Nanobody mutations against a Crp/Fnr family transcriptional regulator

The site on this Crp/Fnr family transcriptional regulator from Alphaproteobacteria poses a problem of mixed chemistry. Its helices carry nonpolar side chains among charged and polar ones, so a binder must cover greasy surface without stranding groups that need water or a partner. All structures and binding effects here are computed, and none is measured.

Target sequence: MIPGSLDRMVIQKQDELQKIWKKLGGNNRDTLLKFAQFLLEREEADHPPIPVEPLGIPAPPGENVVQALKRLKKNYPMIETDIQLLDDASQFIMQKVLGAPDTLLIEKMEKLFLDNYQRWRERDRSDVVV

Starting nanobody (VHH) sequence: QVQLVESGGGLVQAGGTLKLSCAASGSISNFNLLAWYRQAPGKQRELVASIFSRGRTNYADSVKGRFTISKDNAENTLYLRMNSLKPEDTAVYYCKAYRLYGFELYGYWGQGTQVTVSS

Modelled complex:
Amino acid sequence: MIPGSLDRMVIQKQDELQKIWKKLGGNNRDTLLKFAQFLLEREEADHPPIPVEPLGIPAPPGENVVQALKRLKKNYPMIETDIQLLDDASQFIMQKVLGAPDTLLIEKMEKLFLDNYQRWRERDRSDVVV
Amino acid sequence: QVQLVESGGGLVQAGGTLKLSCAASGSISNFNLLAWYRQAPGKQRELVASIFSRGRTNYADSVKGRFTISKDNAENTLYLRMNSLKPEDTAVYYCKAYRLYGFELYGYWGQGTQVTVSS
């Protein structure tokens, strides 16, 4: 046991749960899993809803492409975890490395986020059409 | 620390072919961008070719159609195949690797390999 860490308390509880799991029979394992799934659904329901509209945070003067990525992730919380979007955005940072000017890359990155938002918005609306 | 070691340079006649290699001490699949640069005598170092982690490539106009960048993730090696070499391709060629880690950019240079193209 390694003392002095909050993460160690969490690991101890996880280890305790694993020991209980190993001793349970199949029916009681199924019941435990269903209860855990129920709690997870409650946790997700207690999170505030993701906004439908971008937050509208303005660009600061003299912004570089890395700062723009941070701002655009904040502005578009509904898409900011999209792996393909973030991979595409990282390529603009690599283009900065290859000598492209920040102003050009920021324009492209803003268009990238806007286009992804519009696609997200259109799919979300079609899901509500009866 | 990642180390990059270039090889395959040398003296070649105009119109000839060379293949440069850049061996990495670690996995190259972790880099967002791998690139070849060159520096001719009395000139600034310039980008020659680059390859993104997903395989998209870019070339300087002066080498398009003659040079091919590629990588082998299993061998941890970056390549530059140079065809139809010209005296103006004479330079020290450098390998560079970039990794974006969170919002911090890390870059690693090789030591360089000399390419000399005689007329």

Numbering is sequential along each chain. Mutations are always in the nanobody, and each mutant is made from and compared with the working design, the best so far. This is initially the starting sequence, which has no reliable predicted pose.

Mutant 1. Change: Arg54 to Asn in CDR2, with Leu100 to Arg, Phe103 to Pro and Leu105 to Ile in CDR3. Predicted verdict: destabilizing for binding. The mutations remove an aromatic ring and move a positive charge between loops, but neither design docks reliably, so contacts offer no explanation.

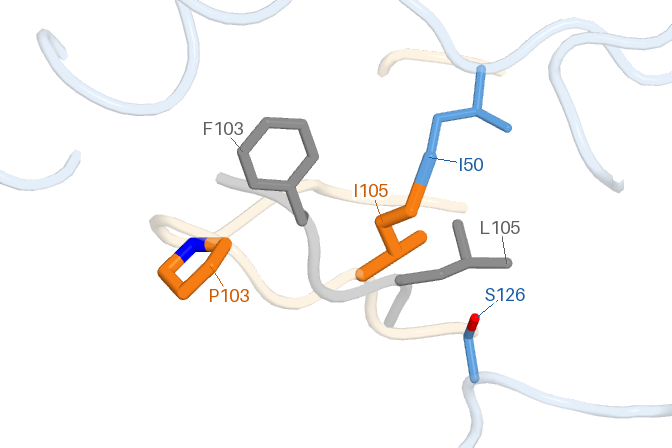
Leu105 to Ile and Phe103 to Pro, superposed near target Ile50 and Ser126, with old side chains gray, new ones orange and target residues blue. In every panel, a dashed line is a polar contact in that particular model; the text goes by what most predictions agree on, which may be fewer bonds.

Mutant 2. According to the model, Leu33 to Met in CDR1, together with Arg54 to Tyr, Leu100 to Asp and Leu105 to Arg, decreases binding. Two nonpolar CDR3 residues become charged, and the pose remains uncertain.

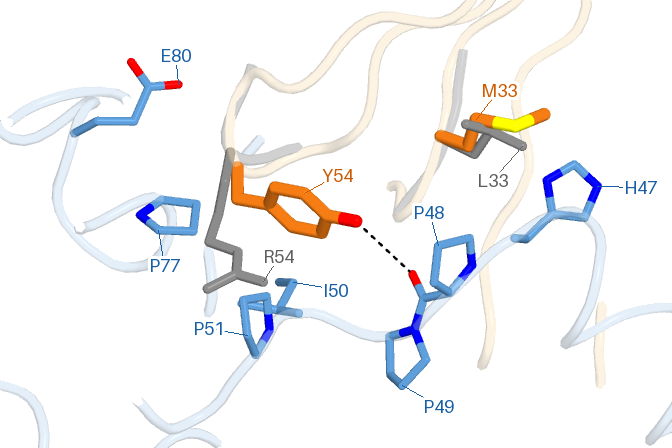
Arg54 to Tyr and Leu33 to Met, superposed near target His47, Ile50, Pro77 and Glu80.

Mutant 3. What Arg54 to Glu does to predicted binding is reduce it. This lone charge reversal suggests that an acid is unwelcome here, although there is no dependable pose to show why.

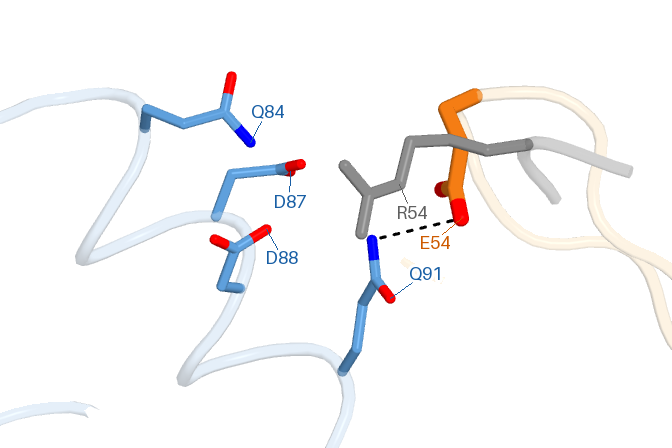
Arg54 to Glu beside target Gln84, Asp87, Asp88 and Gln91.

Mutant 4. Change: Leu33 to Val, Arg56 to Pro in CDR2, Tyr98 to Ile in CDR3 and Leu100 to His. Predicted verdict: destabilizing. All three loops change without producing a settled pose, and no single mutation can be blamed.

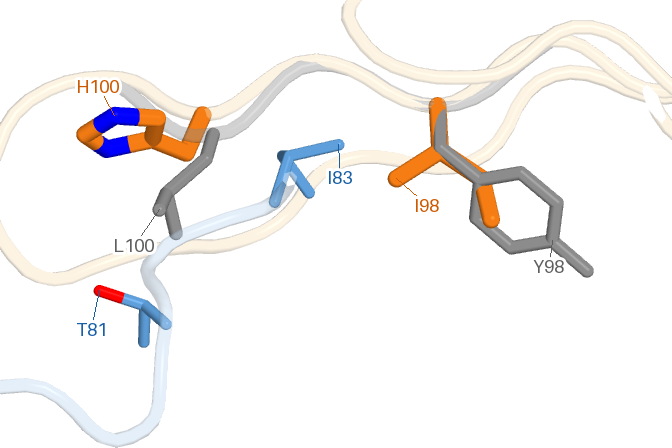
Leu100 to His and Tyr98 to Ile, superposed near target Thr81 and Ile83.

Mutant 5. In the model, combining Arg54 to Lys, Tyr98 to Ala, Leu100 to Asn and Phe103 to Trp weakens binding. Lysine preserves the charge at 54 while CDR3 is considerably reshaped. Again, there are no trustworthy contacts to compare.

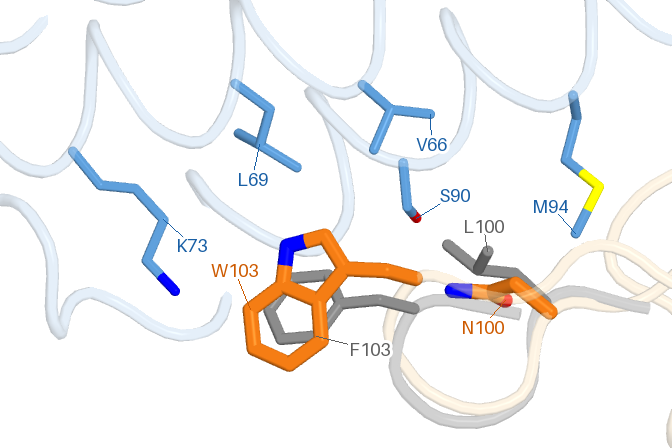
Phe103 to Trp and Leu100 to Asn, superposed near target Val66, Leu69, Lys73, Ser90 and Met94.

Mutant 6. The expected effect of Phe52 to Ala, in CDR2, is to reduce binding. Trimming a ring to a methyl group may remove useful surface, but the placement is too uncertain to confirm that.

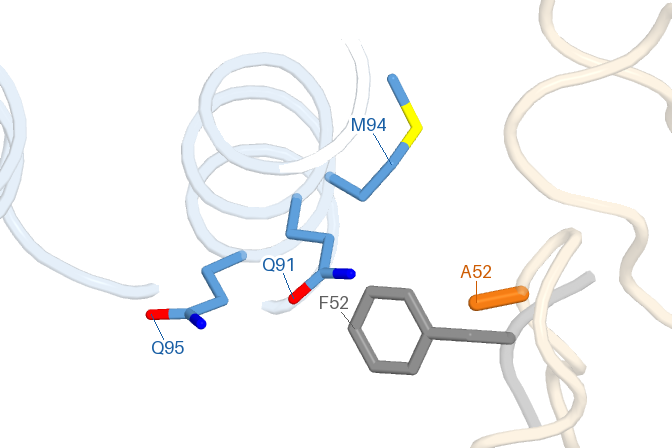
Phe52 to Ala beside target Gln91, Met94 and Gln95.

Mutant 7. Change: Asn58 to Thr in CDR2. Predicted verdict: strongly stabilizing. A credible pose appears, and this becomes the working design. Thr58 only grazes target Leu98, which hardly explains so large a gain; its branched side chain may instead help the strand beside the loop hold its shape.

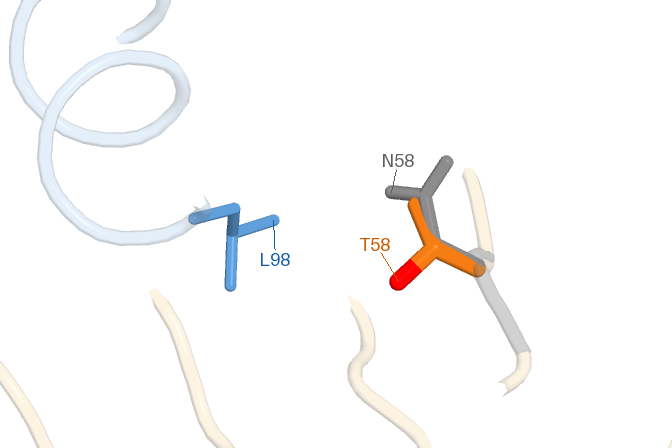
Asn58 to Thr, superposed near target Leu98.

Mutant 8. According to the model, Arg54 to Leu, Phe103 to Trp, Tyr106 to Val and Gly107 to Trp together decrease binding sharply. In the working design, Arg54 forms salt bridges with target Asp87 and Asp88 and rests against Gln91. Phe103 lies on target Leu69, Lys70 and Lys73, Tyr106 meets target Asp7, and Gly107 has no stable contact. The mutant has no reliable pose. Leucine cannot pair with the acids, a plausible cost, though the three CDR3 mutations may contribute.

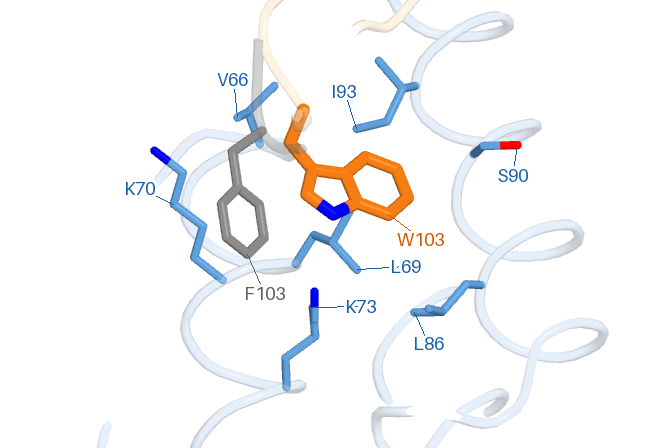
Phe103 to Trp among target Val66, Leu69, Lys70, Lys73 and Ile93.

Mutant 9. What Leu100 to Arg does to computed binding is reduce it greatly. Leu100 sits against target Ser90 and Ile93, and this one mutation is enough to lose the defined pose. The likely reason is that a charged group is costly to bury against largely nonpolar surface.

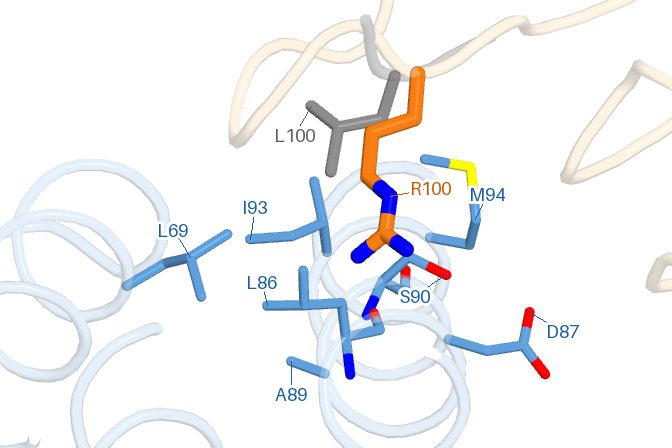
Leu100 to Arg, superposed near target Leu69, Ser90, Ile93 and Met94.

Mutant 10. Change: Leu100 to Phe and neighboring Tyr101 to Arg. Predicted verdict: stabilizing. The pose shifts, and Phe100 keeps target Ile93 while exchanging Ser90 for Val66 and Leu69. Tyr101 had touched target Ile11 and hydrogen-bonded to Gln14, whereas Arg101 finds no lasting partner. Arg54 adds packing against target Asp87. A larger ring reaching three aliphatic side chains could explain the gain, but neither mutation is tested alone. Both enter the working design.

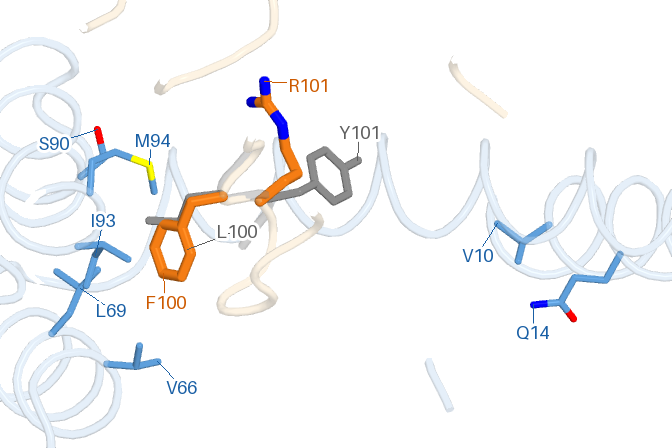
Leu100 to Phe and Tyr101 to Arg, with target Gln14, Val66, Leu69, Ser90 and Ile93.

Mutant 11. In the model, Asn30 to Arg in CDR1 with Leu33 to Met decreases binding greatly. Position 30 has no steady contact before or after, and Met33 covers target Met94 and Leu98 as leucine does. Tyr98 gains target Met94, but Ser50 loses target Leu98, and Arg54 loses its packing on Asp87 and Gln91. These modest changes do not clearly account for the size of the drop.

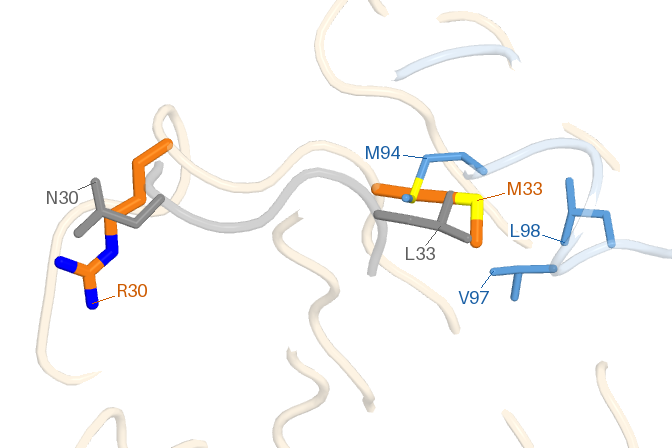
Leu33 to Met and Asn30 to Arg, with target Met94, Val97 and Leu98.

Mutant 12. What Leu33 to Met with Arg56 to Glu does to predicted binding is essentially nothing. Met33 adds target Val97 to Met94 and Leu98, while Ser50 loses target Leu98 and Arg54 loses Gln91. Position 56 holds no steady contact with either charge. Methionine thus seems tolerable, which casts suspicion on Arg30 in mutant 11. The working design is unchanged.

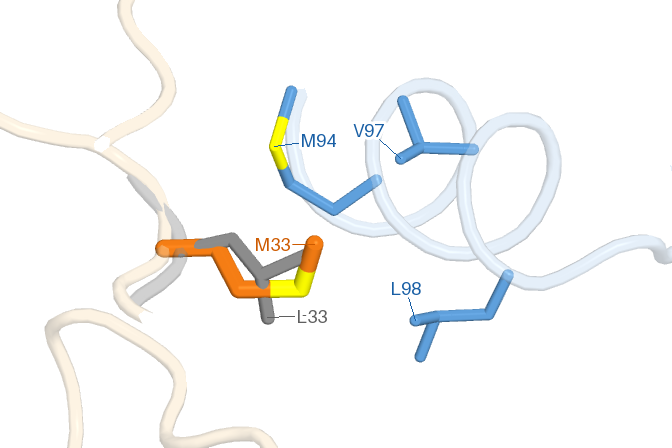
Leu33 to Met beside target Met94, Val97 and Leu98.

Mutant 13. Change: Leu33 to Trp, Phe52 to Tyr, Phe100 to Asp and Leu105 to Ile. Predicted verdict: strongly destabilizing. The original residues all make nonpolar contacts: Leu33 with target Met94 and Leu98, Phe52 with those two and Gln95, Phe100 with Val66, Leu69 and Ile93, and Leu105 with Val97. No dependable pose survives. Burying Asp100 is probably costly, and bulky Trp33 may crowd the helix.

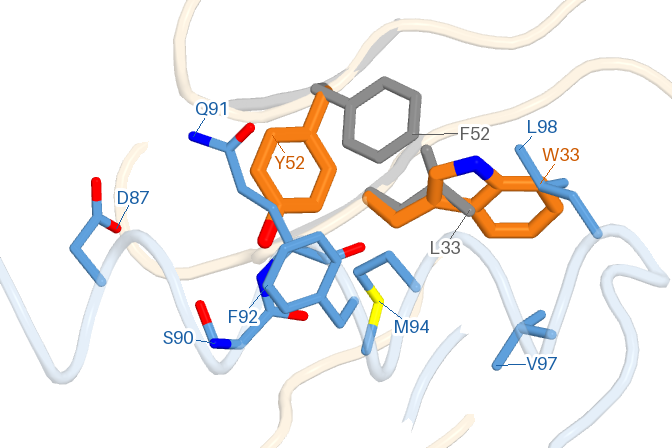
Phe52 to Tyr and Leu33 to Trp, superposed near target Gln91, Met94, Val97 and Leu98.

Mutant 14. According to the model, Arg54 to Asn with Phe103 to Asp decreases binding sharply. Neutral asparagine cannot replace the salt bridges to target Asp87 and Asp88. Phe103 had covered target Val66, Leu69, Lys70 and Lys73, and although an acid might seem to suit the lysines, it gives up that nonpolar cover. The pose becomes unreliable, and either mutation could be responsible.

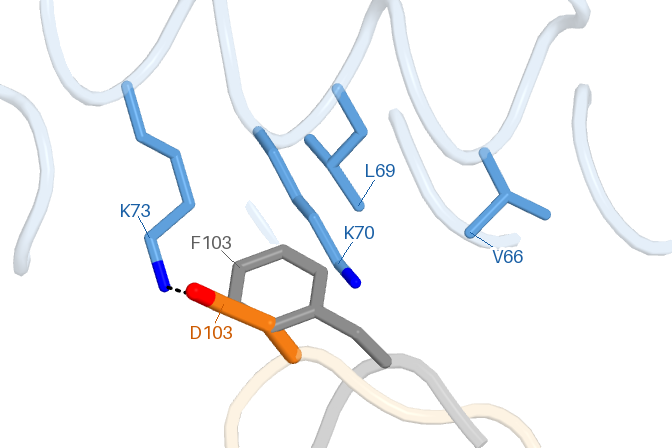
Phe103 to Asp beside target Val66, Leu69, Lys70 and Lys73.

Mutant 15. The expected effect of Leu33 to Met, Phe52 to Asn, Arg56 to Glu and Gly102 to Asp in CDR3 is to improve binding. Met33 again adds target Val97. Position 52 trades packing on target Met94, Gln95 and Leu98 for a hydrogen bond to Gln91, and Ser53 gains one to Gln91 too. Positions 56 and 102 have no steady contacts, while Ser50 loses target Leu98 and Arg54 loses packing on Asp87 but keeps its salt bridges.

Comparison with mutant 12 points to Asn52, Asp102 or both. An amide can make a side-chain hydrogen bond that the alanine of mutant 6 cannot, which may compensate for the missing ring. All four mutations enter the working design.

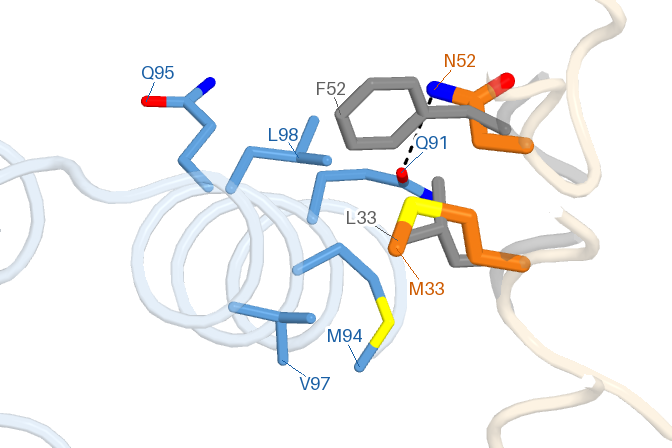
Leu33 to Met and Phe52 to Asn, with target Gln91, Met94, Gln95, Val97 and Leu98.

Mutant 16. Change: Phe100 to Ala and Leu105 to Ile. Predicted verdict: strongly destabilizing. The pose shifts, and Ala100 merely brushes target Ser90 and Met94, leaving Val66, Leu69 and Ile93. Ile105 adds target Ile93 and Met94 to Val97, and Tyr98 gains Met94, but these contacts apparently cannot replace the ring.

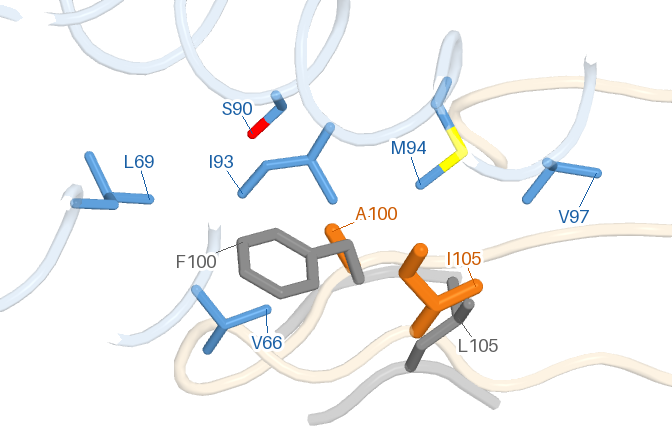
Phe100 to Ala and Leu105 to Ile, with target Val66, Leu69, Ile93, Met94 and Val97.

Mutant 17. In the model, Tyr98 to Ala with Phe100 to Gln decreases binding greatly. One mutation removes the ring lying on target Val97, and the other offers a polar amide to target Val66, Leu69 and Ile93. No reliable pose remains, plausibly because too much nonpolar contact is lost.

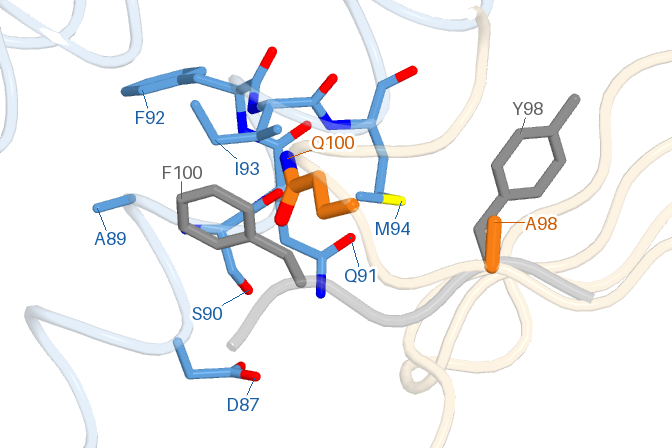
Phe100 to Gln and Tyr98 to Ala, superposed near target Ser90, Gln91, Ile93 and Met94.

The best design overall is mutant 15, which carries Leu33 to Met, Phe52 to Asn, Arg56 to Glu, Asn58 to Thr, Leu100 to Phe, Tyr101 to Arg and Gly102 to Asp. It is predicted to bind far better than the start, with moderate confidence in its interface.

Final sequence: QVQLVESGGGLVQAGGTLKLSCAASGSISNFNMLAWYRQAPGKQRELVASINSRGETTYADSVKGRFTISKDNAENTLYLRMNSLKPEDTAVYYCKAYRFRDFELYGYWGQGTQVTVSS

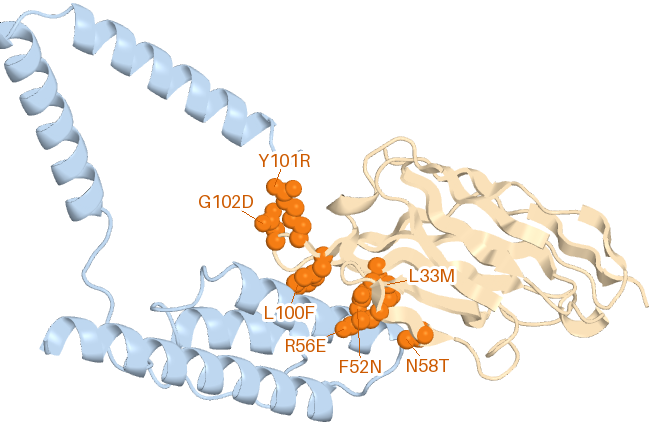
The final complex, with the target pale blue, the nanobody pale orange and side chains that differ from the start as orange spheres.

For this target, the predictions favor nonpolar cover with polar partners alongside. Nanobody positions 100 and 103 suit phenylalanine, which together span target Val66, Leu69, Ile93, Lys70 and Lys73. Met33, Tyr98 and Leu105 converge on target Val97, with Met33 also covering Leu98 and joining Asn32 on Met94. On the polar side, the favored arrangement has Arg54 pairing with target Asp87 and Asp88, and small hydrogen-bonding residues, Asn52 and Ser53, meeting Gln91. Thr58 is worth keeping despite its scant contact.

The predictions most directly disfavor arginine at 100, glutamate at 54 and alanine at 52, each tested alone. Combined mutations also argue against other charged, polar or tiny residues at 100, against replacing Arg54 or Phe103, and tentatively against arginine at 30.